Nanobody variants against a secreted protein

A loop tryptophan was the most distinctive residue of the site on this target, a secreted protein. All structures and binding effects described here were computed, and none was measured.

Target sequence: MSRTSRALTVTALAACALAGVGAGPAAAADGPLLPHPGPDGLVWVEERTGDGGVASGGAWDGLPTVLTVACEGDGSVRVTMQSQEAEVADFSVDCPAGSTGVGSATMPAGVVRPGSFTIAVDASSESVRWALTVTQPE

Starting nanobody: EVQLVESGGGLVQPGRSLTLSCAASGFTFSGYVMGWYRQAPGKQRELVAAIKRSRAQYADSVKGRFTISRDNAKNSIYLQMNSLRPEDTALYYCARKLVRSDRLDFVWGQGTQVTVSS

Computed backbone of the complex, before any changes:
Amino acid sequence: MSRTSRALTVTALAACALAGVGAGPAAAADGPLLPHPGPDGLVWVEERTGDGGVASGGAWDGLPTVLTVACEGDGSVRVTMQSQEAEVADFSVDCPAGSTGVGSATMPAGVVRPGSFTIAVDASSESVRWALTVTQPE
Amino acid sequence: EVQLVESGGGLVQPGRSLTLSCAASGFTFSGYVMGWYRQAPGKQRELVAAIKRSRAQYADSVKGRFTISRDNAKNSIYLQMNSLRPEDTALYYCARKLVRSDRLDFVWGQGTQVTVSS
Repeated sequence: MSRTSRALTVTALAACALAGVGAGPAAAADGPLLPHPGPDGLVWVEERTGDGGVASGGAWDGLPTVLTVACEGDGSVRVTMQSQEAEVADFSVDCPAGSTGVGSATMPAGVVRPGSFTIAVDASSESVRWALTVTQPE
Repeated sequence: EVQLVESGGGLVQPGRSLTLSCAASGFTFSGYVMGWYRQAPGKQRELVAAIKRSRAQYADSVKGRFTISRDNAKNSIYLQMNSLRPEDTALYYCARKLVRSDRLDFVWGQGTQVTVSS
């Protein structure tokens, strides 16, 4: 099988810069916008509308960090993440009316410092609904 | 049915060692973050040590003295406690950490008492 993936729009994940990945919408009709993040999960916000955010104190040292946001509601969200007062992610996700938009940022090991971090979600309107997960895979 | 069963607590003199064990059942053990927490009388429950697949974290008060480990074949975690001090006296709980809706959710064992005293 060919290893030449055409998902080059899947950004250079190993870079120390913020990386956005455009994934096709996941059509989860009545379920959560994002599934439970599993054992590597640090944060799971199942659903909120409009502007919001979350703080957590659980990041592990020396692991990559993946921030994923899904949204719906005919608009967009801008997602920013801070680790120890440094901005480590800043990306936007389009939120379709009839399906789910999904975006993510993968931060290499060392970018998110151990301990606390914060995430802010700025929605284009209060009718936009969104979910997020933060994971640190080993 | 998720169960966590601690053992190995007891009364020991300062400077001695103990090993705590936690046997887990009812879930896929190898994929979860596990930890040891402790609660002294009149104090809030605090993290002692946590372990992912192989990575460990420790409270500052126990670094260099305590070691957490896991054995996935035995569905168990362990806490090796060396150079014990009277302030280590507490009820020690095994925990499984689960992310659930805007919060962390834990499954707890019943606890095992460690008393460090002359």

Numbering is sequential along each chain, with no antibody scheme applied. At the start, target W60 lay against binder V33 in CDR1 and A50, K52, R55 and Q57 in CDR2, while CDR3 met the target strand around W44. Each round edited the incumbent, the best binder so far.

Round 1. For V99F with D102Y, binding was predicted to fall. Binder V99 had rested on target L42, V43 and W44, while D102 paired backbones with W44 and formed a salt bridge to target R48. The variant could not be placed reliably, so crowding by the two aromatic rings was only a possible explanation. The starting design remained the incumbent.

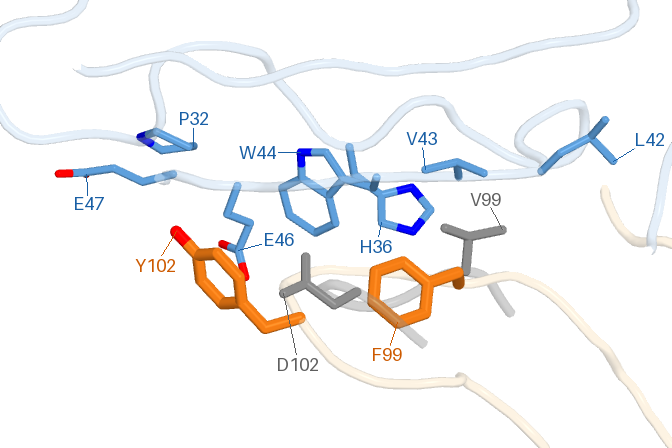
V99F and D102Y overlaid on the earlier pose near target L42, V43 and W44, with old side chains gray, new ones orange and target residues blue. Each close-up shows one of several predicted models, with close polar atoms joined by dashes; the discussion ignores those that don't recur across predictions.

Round 2. The predicted outcome of L98T with D102G was an improvement. Glycine kept the backbone hydrogen bond to target W44 and gave up the R48 salt bridge, which thus seemed dispensable. Binder L98 had only grazed target H36, and threonine made no steady contact. Nearby, binder V99 gained packing on target H36 and P37 and lost V43, perhaps because a more flexible loop settled differently. Both edits were carried forward.

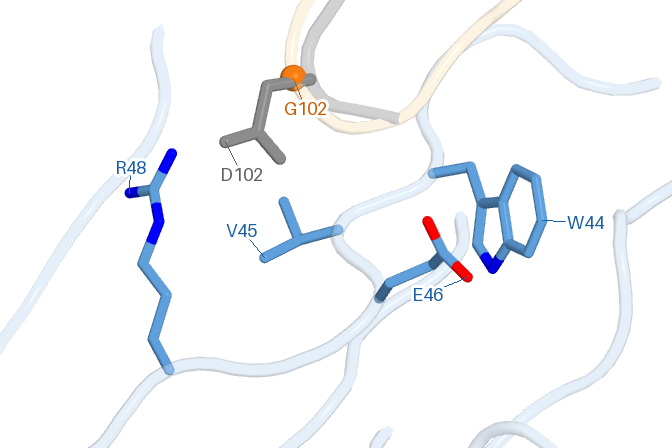
D102G beside target W44, V45, E46 and R48.

Round 3. The G31R and I51E variant showed about the same modelled binding. Arginine added packing on target P39, while binder position 51 stayed at the fringe of target W60. Binder R53 and S54 lost hydrogen bonds to target E138, possibly offsetting the gain. Neither edit was kept.

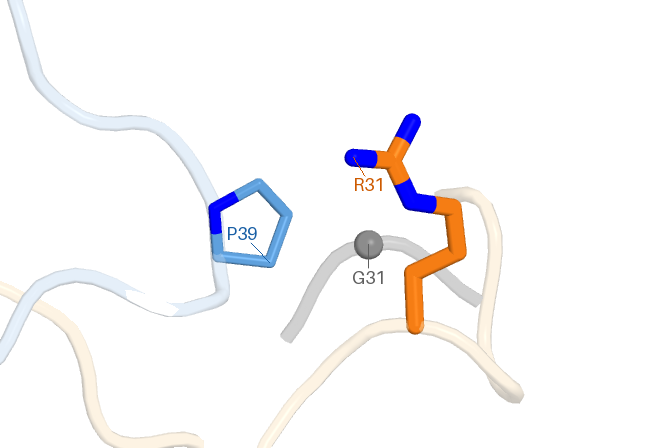
G31R beside target P39.

Round 4. Next came G31F with K52V, which greatly hurt predicted binding. Binder K52 had formed a salt bridge with target D40 and lain against W60, L63 and E138. Valine has neither the charge nor the reach for that role, although the lack of a dependable pose and the accompanying edit left the cause open. The incumbent stood.

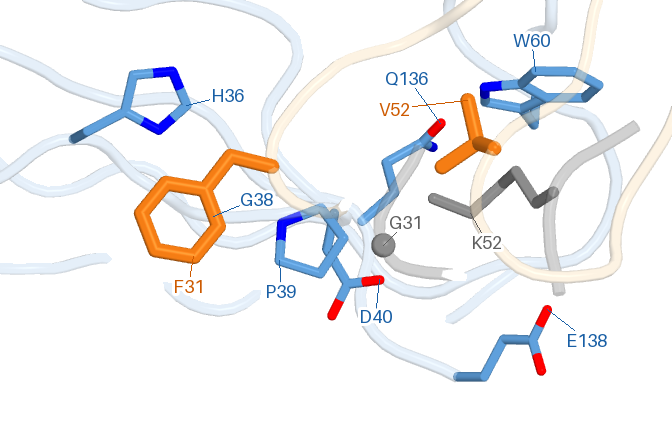
K52V and G31F with target P39, D40, W60 and E138.

Round 5. As a variant of the incumbent, R53M with S101G was a weaker predicted binder. Methionine kept the backbone hydrogen bond to target E138 and packed against it, but removed a positive charge near that acid. Glycine traded serine's hydrogen bond and packing at target E46 for a backbone bond to W44. Either change could have been costly, and both were dropped.

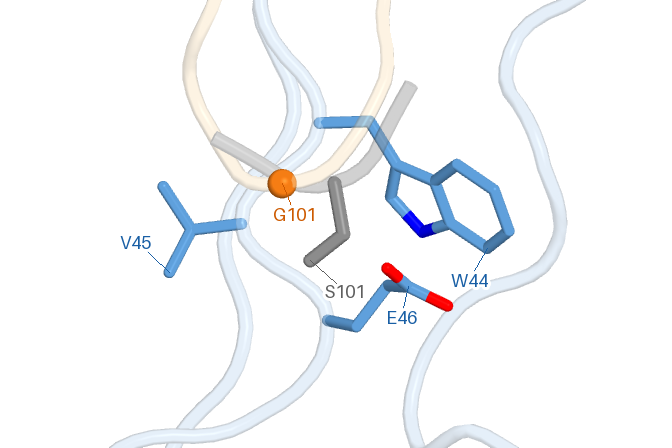
S101G beside target W44, V45 and E46.

Round 6. For G31H with R55G, binding was expected to fall sharply. Binder R55 had covered target W60 and L63 and hydrogen-bonded to the G62 backbone, whereas binder G31 had hardly reached target P39. No trustworthy pose emerged, but glycine would leave no side chain to cover that patch. The incumbent was retained.

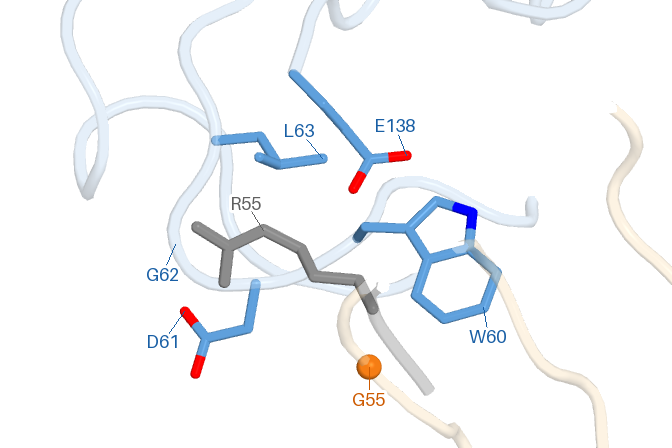
R55G with target W60, G62 and L63.

Round 7. The computed outcome of V33F with R55Q was a large loss. Both binder positions had packed on target W60, so the pair may have disturbed its surroundings from two directions. The variant's placement was too uncertain to show new contacts, and it was set aside.

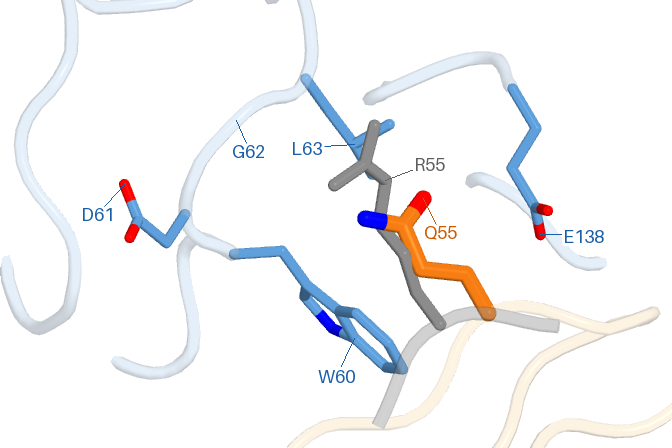
R55Q with target W60, G62, L63 and E138.

Round 8. The V33F and L104F variant showed reduced predicted binding. Binder F33 still met target W60, F104 gained packing on target L42, and binder V99 regained target V43, so the contacts did not explain the loss. The milder drop than in round 7 hinted that R55Q had contributed there. Neither edit was kept.

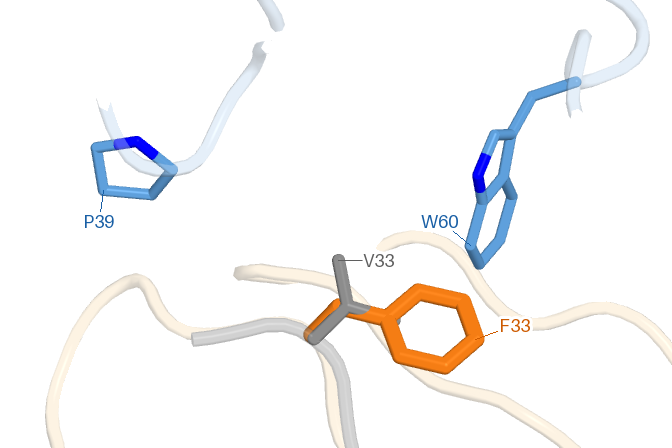
V33F beside target P39 and W60.

Round 9. G31H returned with S101N, leaving predicted binding about level. Histidine only brushed target P39, and asparagine preserved serine's packing and hydrogen bond at target E46. The tolerance of H31 here pointed to R55G as the likelier problem in round 6. The incumbent stayed.

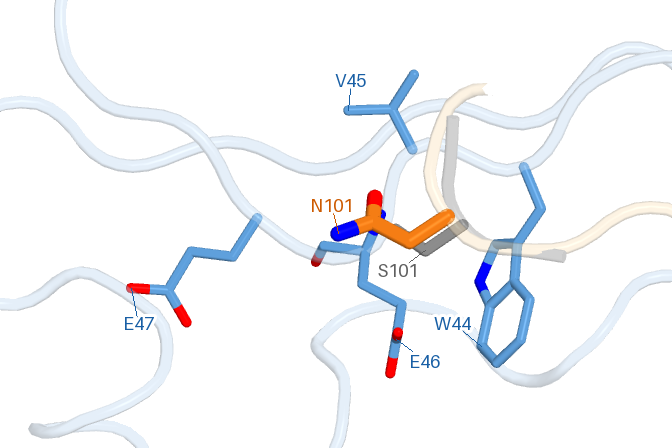
S101N with target W44, V45, E46 and E47.

Round 10. Against the incumbent, Y32F with V99I was modelled as a roughly equal binder. Isoleucine kept the backbone hydrogen bond to target H36 and the packing on L42, exchanging packing on H36 and P37 for G41, V43 and W44. Binder position 32 lost a marginal touch on target P39. A similar branched side chain seemed acceptable at 99, but the pair was not adopted.

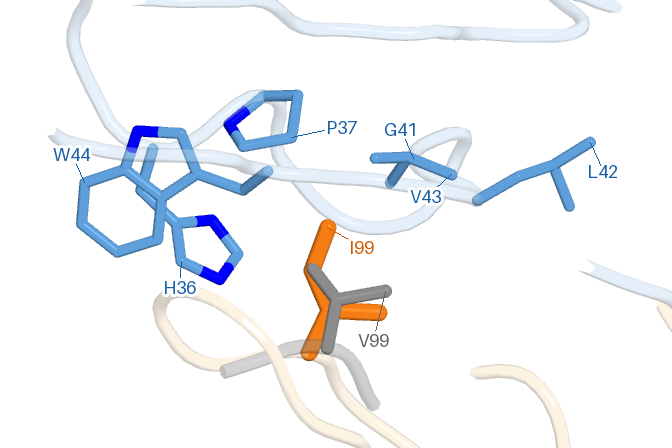
V99I among target H36, G41, L42, V43 and W44.

Round 11. For G31I with R53K, binding was predicted to rise. Isoleucine laid a hydrophobic side chain on target P39, and lysine retained both the positive charge and the backbone bond to target E138. Binder Q57 also gained a hydrogen bond to the target G58 backbone. Packing on P39 had brought no net gain in round 3, so it could not simply be credited here. This variant became the incumbent.

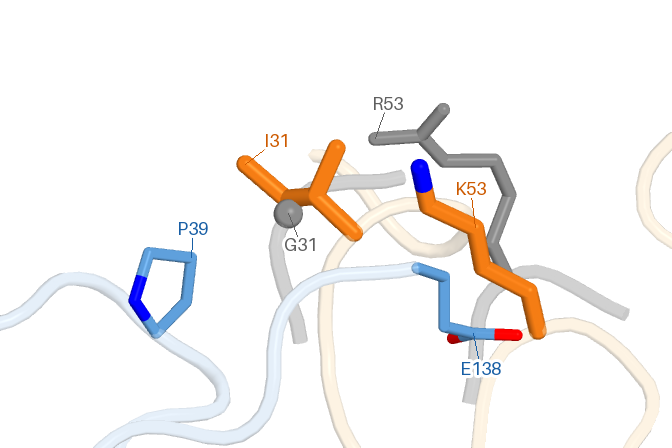
R53K and G31I with target E138 and P39.

Round 12. The predicted outcome of T98Q with G102M was a steep loss. In the new incumbent, binder T98 packed against target P39 and hydrogen-bonded to its backbone; glutamine did neither. Methionine kept the backbone pairing with target W44 and added packing on V45, but binder Q57 lost its bonds to the target G58 and A59 backbones. The longer side chains may have shifted the fit, and both were dropped.

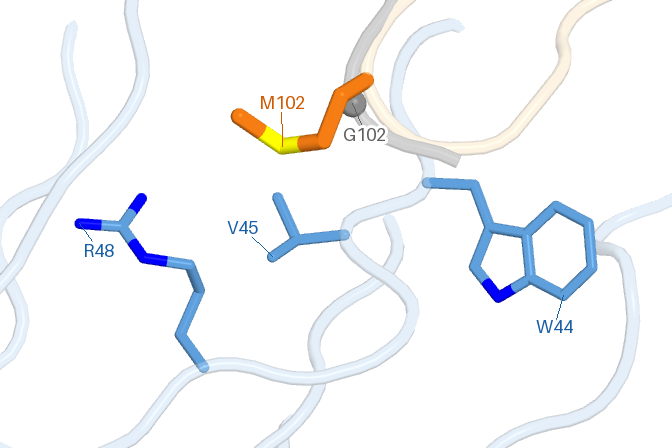
G102M beside target W44, V45 and R48.

Round 13. The V33A and K52R variant showed reduced modelled binding. Alanine lost valine's packing on target D40 and W60. Arginine still met W60 and found hydrogen bonds to target G58 and Q136, but lacked lysine's salt bridges to D40 and E138. Conserving the charge had not conserved the contacts, and the incumbent stood.

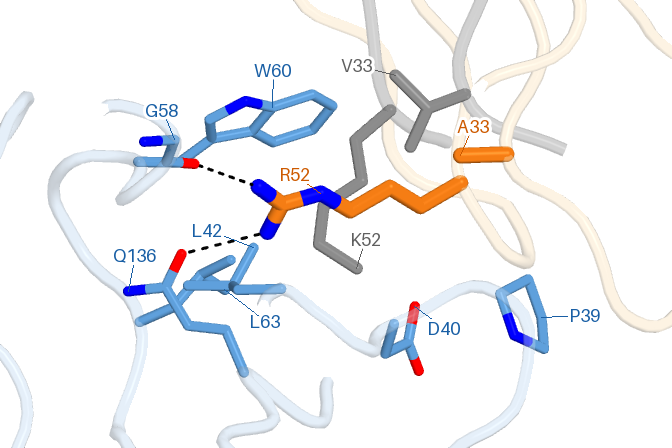
K52R and V33A with target D40, G58, W60 and Q136.

Round 14. R55H was paired with A56E, and together they helped predicted binding. Histidine kept the packing on target W60 and L63, replacing arginine's bonds to the D61 and G62 backbones with packing and a hydrogen bond at E138. Binder S54 gained a backbone bond to target E138 too, while binder position 56 remained peripheral. A compact polar ring plausibly suited this mixed aromatic and acidic patch, though neither edit was isolated. Both were carried forward.

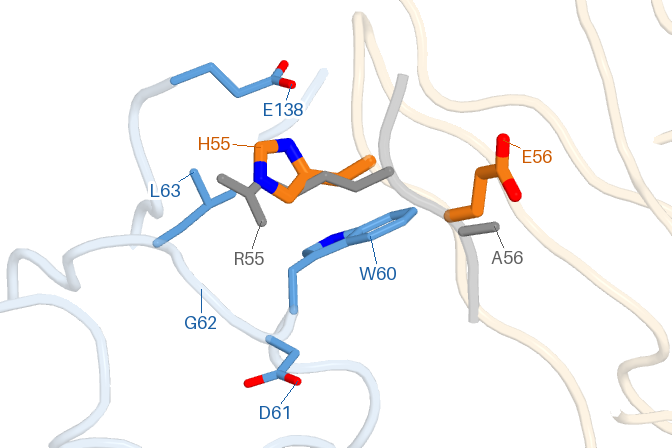
R55H and A56E with target W60, L63 and E138.

Round 15. As a variant of the incumbent, K53Y with R100I was a far weaker predicted binder. Tyrosine hydrogen-bonded to target D40, but binder positions 53 and 54 both lost backbone bonds to target E138. Binder position 100 only skimmed target W44 before and after. The looser hold on E138, or the removal of two positive charges near an acidic site, may have been responsible. The pair was discarded.

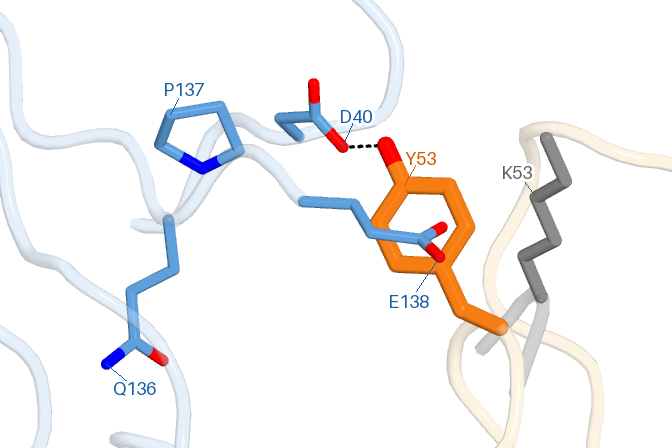
K53Y with target D40, Q136, P137 and E138.

Round 16. For V99W with R100Q, binding was expected to fall a long way. Tryptophan spread across the target from H36 to W44 and bonded to the G38 backbone, while glutamine found no lasting contact. However, binder Y32 lost its packing and T98 its hydrogen bond at target P39, and binder V33 left target D40. The large ring may have displaced its neighbours. The incumbent was retained.

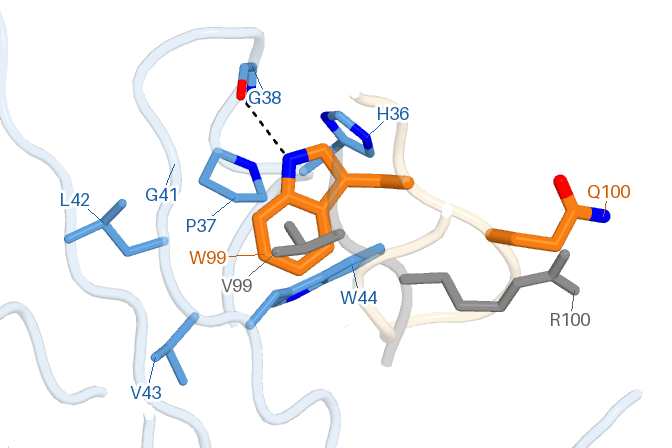
V99W and R100Q with target H36, G38, L42 and W44.

Round 17. The computed outcome of V33G with T98L was a large loss. Glycine gave up packing on target D40 and W60, and leucine, lacking threonine's hydroxyl, lost the hold on target P39. As in round 12, binder Q57 lost its bonds to target G58 and A59. Either edit could have loosened the interface, and neither was kept.

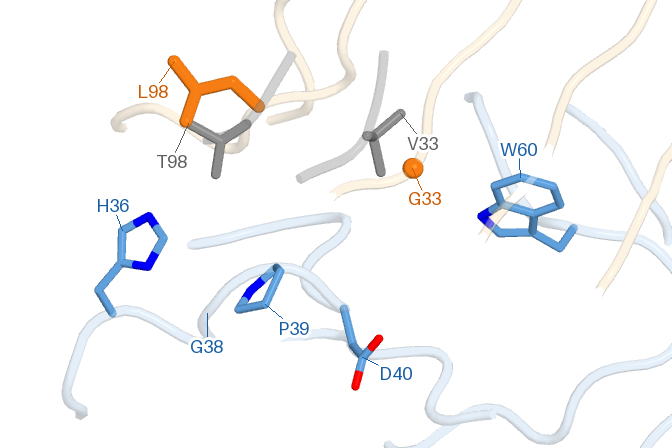
V33G and T98L with target P39, D40 and W60.

The best design overall came from round 14 and carried G31I, R53K, R55H, A56E, L98T and D102G. It was predicted to bind far better than the start, with a confidently modelled interface.

Final nanobody: EVQLVESGGGLVQPGRSLTLSCAASGFTFSIYVMGWYRQAPGKQRELVAAIKKSHEQYADSVKGRFTISRDNAKNSIYLQMNSLRPEDTALYYCARKTVRSGRLDFVWGQGTQVTVSS

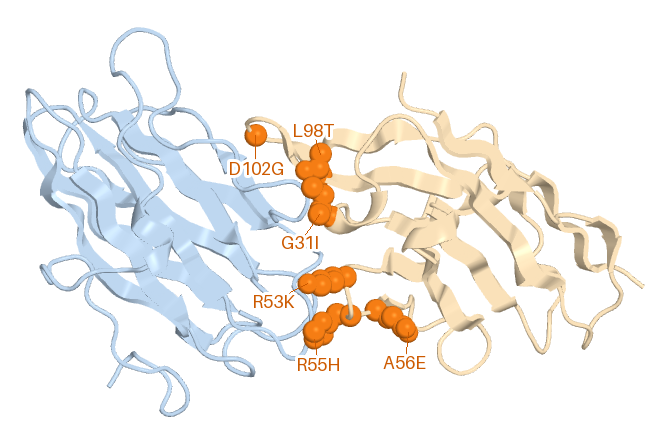
The whole final complex, with the target pale blue, the binder pale orange and side chains that differ from the start as orange spheres.

The predictions favored a binder that surrounded target W60 with V33, A50, K52, H55 and Q57 and answered the nearby acids: lysine at 52 for target D40, and K53, S54 and H55 for hydrogen bonds to target E138. At target P39, the favored arrangement was packing from binder I31 and Y32 with a small polar threonine at 98. Along the target strand, it was valine or isoleucine at binder 99, serine or asparagine at 101 for target E46, and glycine at 102 pairing with the target W44 backbone.

Because edits came in pairs, the warnings remained inferences. The predictions disfavored aromatics at binder 99, bulk at 102, longer replacements for T98, larger or smaller residues than valine at 33, replacement of K52, uncharged residues at 53, and glycine or glutamine at 55. Added packing did not reliably improve predicted binding, especially when neighbouring hydrogen bonds were lost.